User: The target is an ArsR/SmtB family transcription factor from Actinomycetes.

Target sequence: YQIHPSTPGTPPEPPRPGELIGWTRARILAAVAAPATTGEVAGRLRLSPSTVSYHLQILHRAGLVRRTREVRSVLYQSTRAEE

Starting minibinder sequence: SNGIPPFDPAKLQTTESRLRYVQEIRDVVRKRPPRETLEVAKANLGLFIDFIDGKAHANQGDEERLERLISVEDDAAGVMAEVMKRLDEIAAAQ

Backbone model:
Amino acid sequence: YQIHPSTPGTPPEPPRPGELIGWTRARILAAVAAPATTGEVAGRLRLSPSTVSYHLQILHRAGLVRRTREVRSVLYQSTRAEE
Amino acid sequence: SNGIPPFDPAKLQTTESRLRYVQEIRDVVRKRPPRETLEVAKANLGLFIDFIDGKAHANQGDEERLERLISVEDDAAGVMAEVMKRLDEIAAAQ
């Protein structure tokens, strides 16, 4: 993805996949700064679990979240949590 | 063809047209179509959800419009979940 430069004379930085996220997907990415399940994110953001699951799948394919399987759940966490 | 409406943003500019698009795909999916049709549904729903989420970003200052966009997105994601479940079932039967 390319994002147009916001100031004159600054070369455009290549966008990371998350920088062209859209409103719902960006909120979901922020919600998994600490590990969370799909259900926890859906409850916090008042979104359907299907919406959260879809966006987490996209974020995972883009490398912006990681999945960790616990005993009976899958935890998602942003790979950018150290920033 | 497969009965899945093509993704055309020019025809998806109102809440009514967006809801109709999702319903048309839902109707096809519930007729238990072949795998190829489900893959088209998945692709077109993905483009549609991204389109709606971009509109939500552009309208984040308009609470009523944002609420309607989120409702459309949840509806589309529900159909997407049905499509993915059917594709998983087909893959498991092979």

Expert: Every structure and outcome here is a model's prediction, untested by experiment.

User: True or false: changing the binder's aspartate 50 to serine and glutamine 60 to asparagine loosens predicted binding.

Expert: True, it is predicted to be far weaker, and the model cannot place the binder reliably. Asp50, on the second helix, forms a salt bridge with target Arg25, while Gln60, in a loop, rests against target Trp23. Serine lacks the charge and asparagine has less reach, so either could be responsible. The starting design remains the running best.

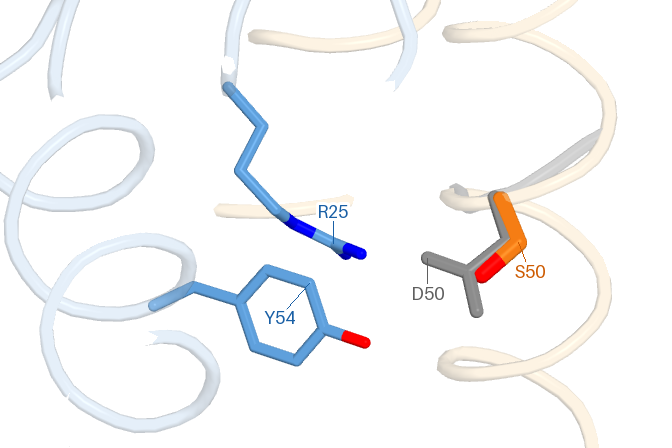
Aspartate 50 to serine, overlaid on the earlier pose near target Arg25 and Tyr54, with the old side chain gray, the new one orange and target residues blue. Here and below, any dashes link polar atoms that lie close in one sampled model; the discussion ignores those that don't recur across predictions.

User: Estimate whether isoleucine 49 to tyrosine improves, impairs or maintains binding.

Expert: It likely impairs it severely, leaving no dependable binding arrangement. The binder's Ile49, also on the second helix, packs against target Tyr54. A large aromatic ring may not fit that space, so isoleucine stays.

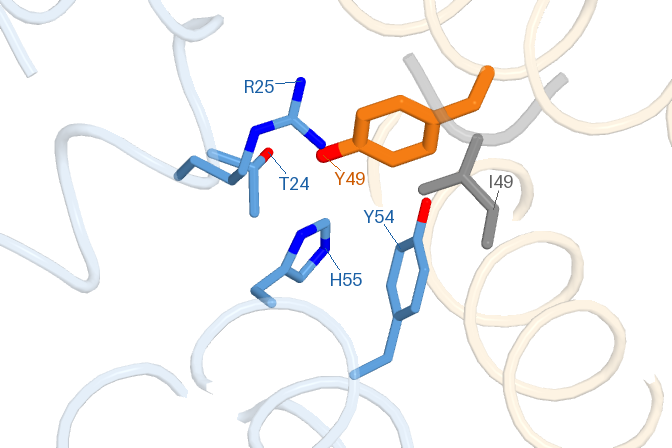
Isoleucine 49 to tyrosine, with target Thr24, Arg25, Tyr54 and His55.

User: State whether glycine 46 to glutamate, together with glutamate 64 to alanine, is favourable for binding.

Expert: Favourable, the predictions say. On the second helix, Gly46 only grazes target Tyr54, whereas Glu46 packs against it. Position 64, on the third helix, makes no lasting target contact with either side chain. The added packing is a plausible cause, but neither replacement can be credited separately. Both enter the running best.

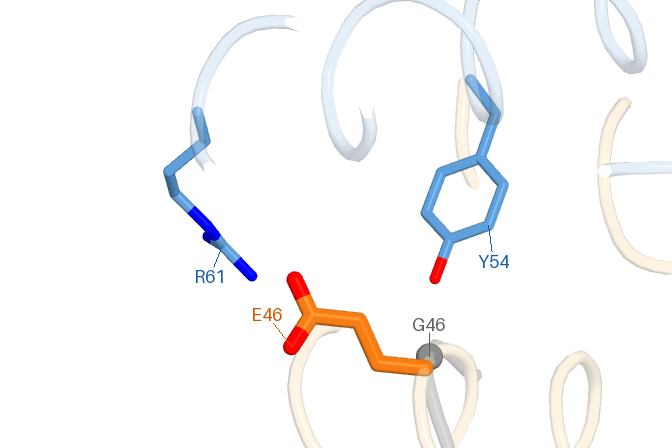
Glycine 46 to glutamate, with target Tyr54 and Arg61.

User: Does aspartate 74 to valine sacrifice predicted binding strength?

Expert: Yes, a great deal in the model, which no longer settles on a complex. From the binder's third helix, Asp74 hydrogen-bonds to target Ser48 and Thr51. Valine's side chain cannot make those bonds and probably leaves the two hydroxyls without a partner. It is dropped.

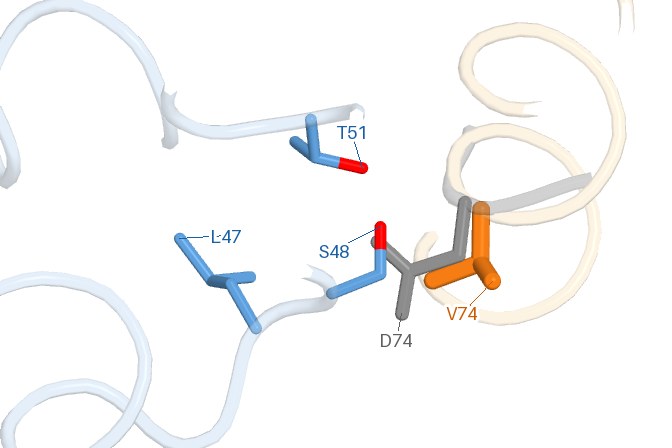
Aspartate 74 to valine, overlaid on the earlier pose near target Leu47, Ser48 and Thr51.

User: Before I order isoleucine 49 to threonine, is it expected to hurt binding?

Expert: Yes, predicted binding suffers badly, and the binder's placement becomes uncertain. Threonine is branched like isoleucine, but smaller and more polar, so it presumably covers target Tyr54 less well. Taken with the tyrosine result, this suggests a need for a medium-sized nonpolar side chain. Ile49 stays.

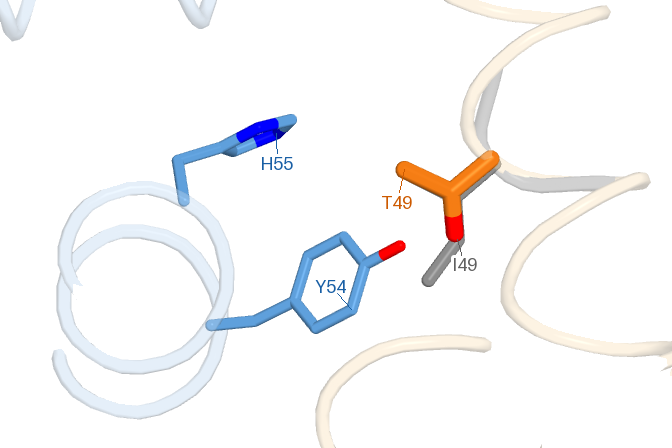
Isoleucine 49 to threonine, overlaid on the earlier pose near target Tyr54 and His55.

User: True or false: the alanine 56 to valine variant is predicted to bind less tightly than the running best.

Expert: True, far less tightly in the model, with no convincing docked structure. Ala56, on the binder's second helix, lies against target Trp23. Valine's two extra methyl groups may crowd the ring, and its branching suits a helix less well. Alanine is kept.

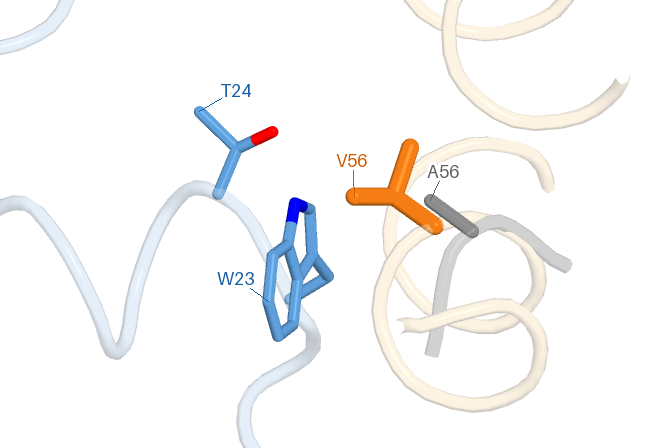
Alanine 56 to valine, overlaid on the earlier pose near target Trp23 and Thr24.

User: What is your estimate for leucine 66 to methionine: improved, impaired or maintained binding?

Expert: Likely impaired, by a wide margin. Leu66, on the third helix, packs against target Trp23, while Met66 keeps no consistent hold on the target. The more flexible chain may settle poorly there, though one lost contact need not explain so large a drop. Leucine stays.

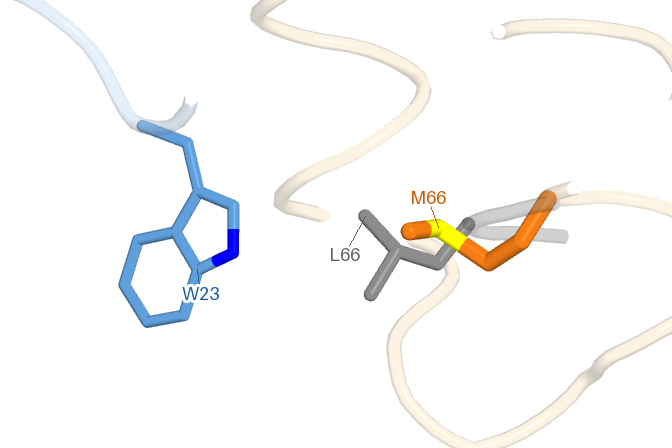
Leucine 66 to methionine, with target Trp23.

User: Is aspartate 53 to histidine, combined with glutamate 73 to aspartate, favourable or unfavourable?

Expert: Strongly unfavourable by prediction, and no reliable complex emerges. The binder's Asp53 sits against target Gly22, Trp23 and Thr24, hydrogen-bonding to the backbone from Trp23 to Arg25 and to the Thr24 side chain. The binder's Glu73 hydrogen-bonds to target Thr24 and His55. Histidine probably cannot reproduce the first network, and aspartate may be too short for the second. Their effects cannot be separated, and neither is kept.

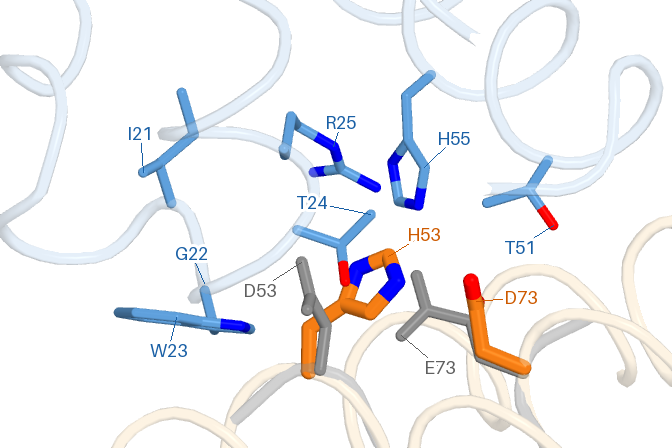
Aspartate 53 to histidine and glutamate 73 to aspartate, overlaid on the earlier pose near target Trp23, Thr24, Arg25, Thr51 and His55.

User: Does aspartate 74 to asparagine cost any predicted strength?

Expert: No, computed strength improves, and this becomes the running best. Asn74 retains the hydrogen bonds to target Ser48 and Thr51 and adds one to the Ser48 backbone. Unlike valine it stays polar, and unlike aspartate it can donate hydrogen bonds as well as accept them, which may explain the gain. Elsewhere, the binder's Asp53 loses contact with target Gly22 and the Arg25 backbone, and Glu73 loses its bond to target Thr24.

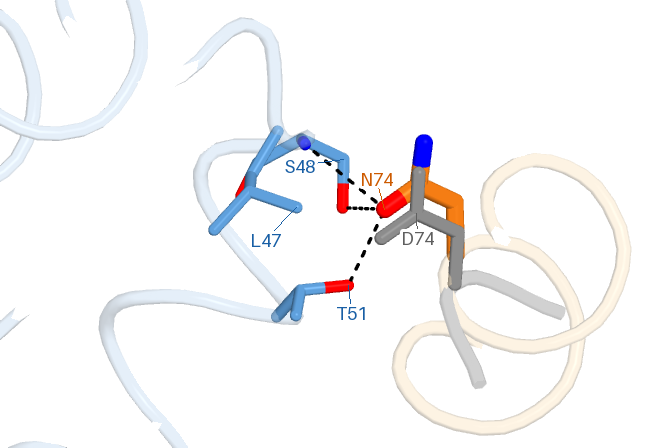
Aspartate 74 to asparagine, with target Leu47, Ser48 and Thr51.

User: Suppose I order leucine 66 to methionine on this new running best. Is it expected to hurt?

Expert: Yes, predicted binding suffers, though less severely than before. This time Met66 packs against target Trp23 just as Leu66 does, so the contacts do not explain the loss. Leucine is retained.

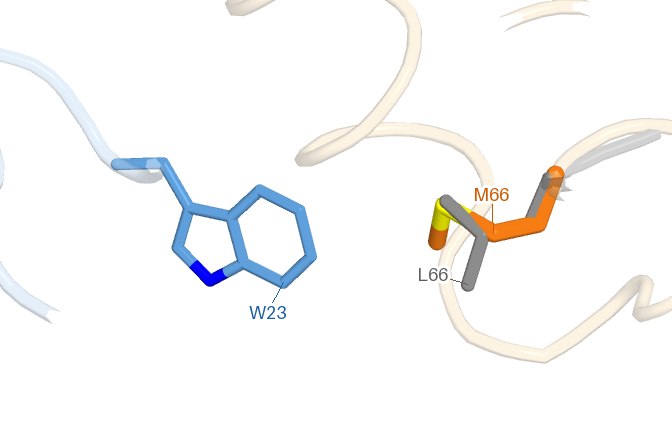
Leucine 66 to methionine, with target Trp23.

User: True or false: glutamate 67 to lysine weakens predicted binding.

Expert: True, it is modelled as weaker. Neither side chain at this third-helix position touches the target persistently. Reversing the charge might alter longer-range electrostatics or the binder's own helix, but the contacts offer no answer. Glu67 stays.

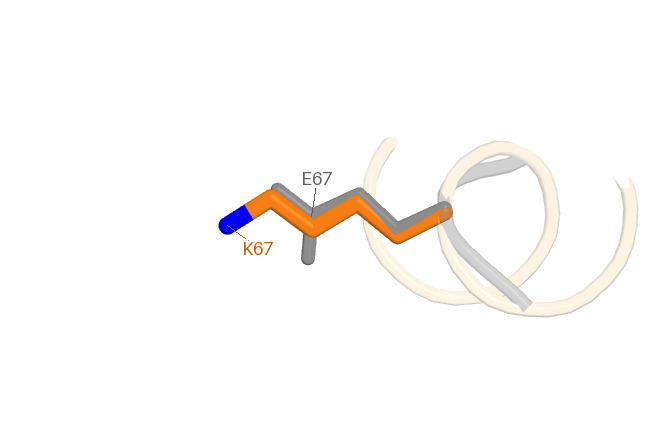
Glutamate 67 to lysine, with the old binder overlaid on the new pose and no target residue close enough to draw.

User: Estimate the effect on binding of asparagine 74 to histidine plus methionine 80 to valine.

Expert: They likely impair it greatly, and the model finds no trustworthy placement. The binder's Asn74 bonds to target Ser48 and Thr51, and Met80, farther along the third helix, packs against target Tyr54. Histidine may be too bulky for the first site and valine too short for the second. Either could account for the loss, and both are discarded.

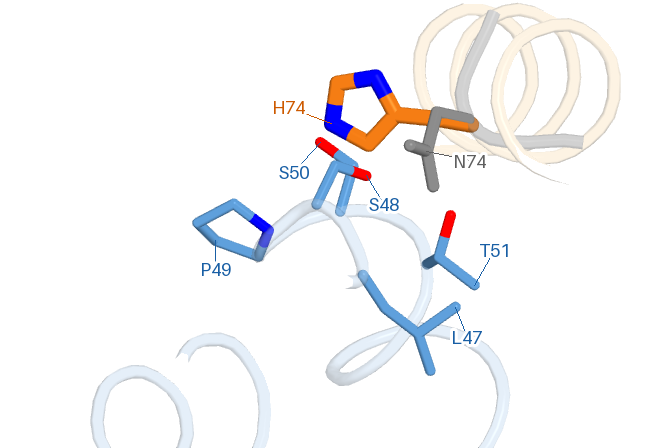
Asparagine 74 to histidine, overlaid on the earlier pose near target Ser48, Pro49, Ser50 and Thr51.

User: State whether glycine 78 to serine is favourable or unfavourable.

Expert: Neither; it looks neutral in the predictions. Both residues merely brush target Ser50 from the third helix, so the added hydroxyl appears to gain nothing. The running best keeps glycine.

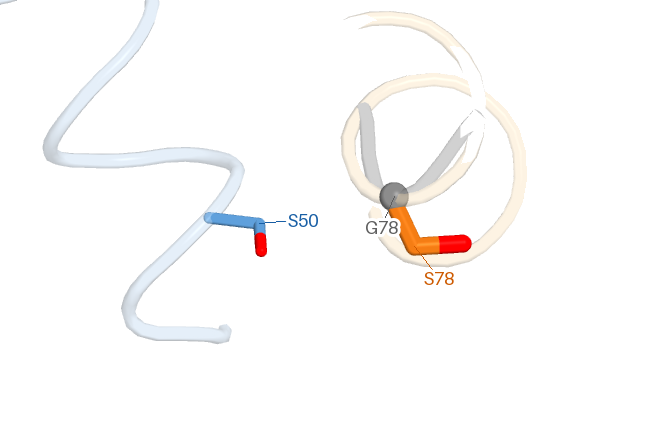
Glycine 78 to serine, with target Ser50.

User: Does glutamate 46 to arginine sacrifice predicted strength?

Expert: Yes, the computed loss is large. The binder's Glu46 packs against target Tyr54, but Arg46 hardly reaches the ring, and its positive charge may be unwelcome near target Arg61. The Asp53 and Glu73 contacts that vanished when Asn74 came in return here without rescuing the variant. Glutamate stays.

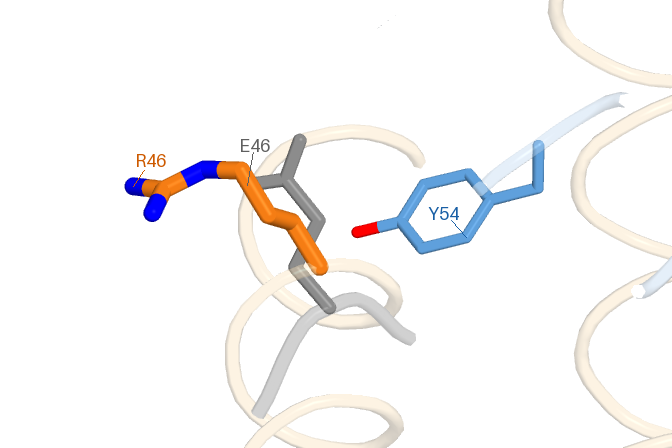
Glutamate 46 to arginine, with target Tyr54.

User: Before methionine 84 to phenylalanine goes on the order sheet, is it expected to hurt binding?

Expert: No, it is predicted to be essentially neutral. In the running best, Met84 on the third helix only skims target Gln57, while Phe84 packs against both Gln57 and Tyr54. Extra contact at this edge seems to add little, and methionine is kept.

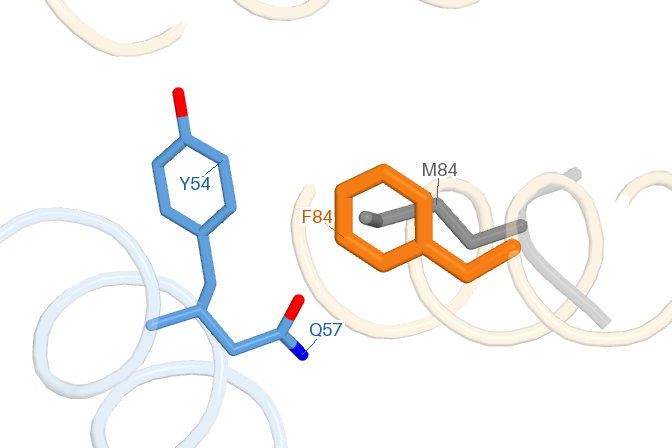
Methionine 84 to phenylalanine, with target Tyr54 and Gln57.

User: True or false: the leucine 66 to glutamate variant is predicted to bind less tightly.

Expert: False; predicted binding is roughly equal. Glu66 packs against target Trp23 as leucine does, perhaps through the nonpolar stem of its side chain. Since glutamate is tolerated and methionine is not, hydrophobicity alone cannot explain this position. Leu66 remains.

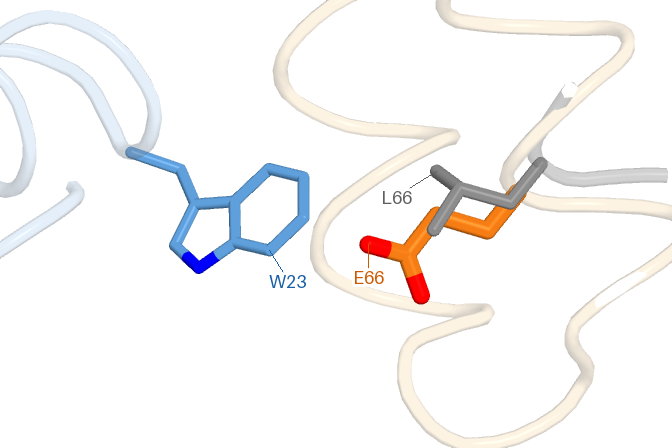
Leucine 66 to glutamate, with target Trp23.

User: Estimate whether glutamate 73 to glutamine improves, impairs or maintains binding.

Expert: It likely improves it, and glutamine joins the running best. From the third helix, both side chains pack against target Thr51 and hydrogen-bond to target His55, so no new contact explains the gain. A neutral amide may be cheaper to shield from water than a carboxylate, while offering the same reach.

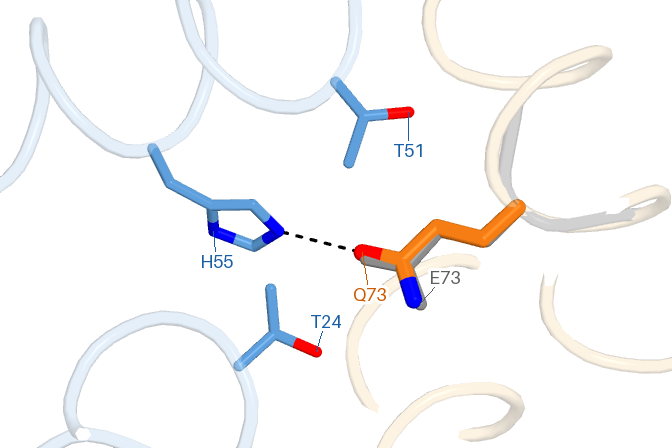
Glutamate 73 to glutamine, with target Thr24, Thr51 and His55.

User: State whether alanine 56 to lysine is favourable or unfavourable.

Expert: It is predicted to be very unfavourable, with no well-defined complex. Lysine puts a long, charged chain where the binder's Ala56 meets target Trp23. As with valine, lack of room is a reasonable inference, and alanine stays.

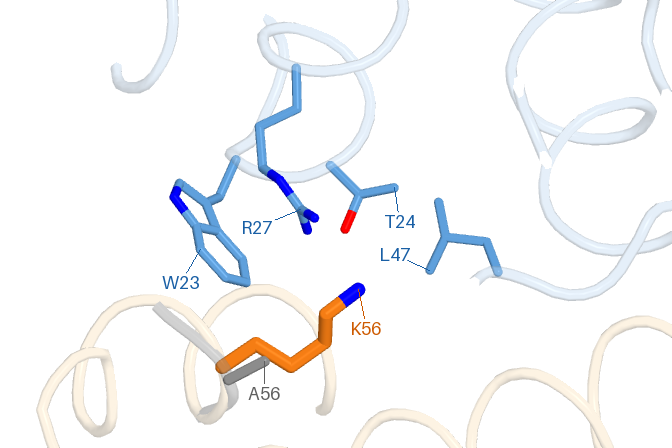
Alanine 56 to lysine, overlaid on the earlier pose near target Trp23, Thr24, Arg27 and Leu47.

User: Which design comes out best across these rounds?

Expert: The one carrying glycine 46 to glutamate, glutamate 64 to alanine, glutamate 73 to glutamine and aspartate 74 to asparagine. It is predicted to bind far better than the starting design, with a confidently modelled interface.

Final sequence: SNGIPPFDPAKLQTTESRLRYVQEIRDVVRKRPPRETLEVAKANLELFIDFIDGKAHANQGDEARLERLISVQNDAAGVMAEVMKRLDEIAAAQ

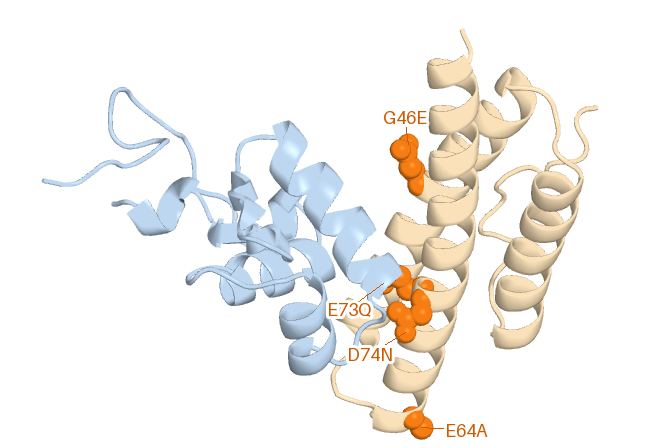
The whole final complex, with the target pale blue, the binder pale orange and side chains that differ from the start as orange spheres.

User: What does this target want from a binder?

Expert: The predictions favour close-fitting packing around two target aromatics. Against Tyr54, the binder places Glu46, Ile49 and Met80, with a medium-sized nonpolar residue preferred at 49. Against Trp23, it places a small Ala56 alongside His57, Gln60 and Leu66, where glutamate does about as well. The binder's Ile70 covers target Leu47, and Ala77 lies against target Ser50 and Thr51.

On the polar side, the predictions favour neutral amides: Gln73 for target His55, and Asn74 for target Ser48 and Thr51. They also support keeping the binder's Asp50 paired with target Arg25 and Asp53 bonded to target Trp23 and Thr24, although those two are only ever replaced alongside another residue.

In the binder, the predictions argue against arginine at 46, tyrosine or threonine at 49, larger side chains at 56, methionine at 66, lysine at 67 and valine at 74. Added bulk at 78 or 84 brings no predicted gain.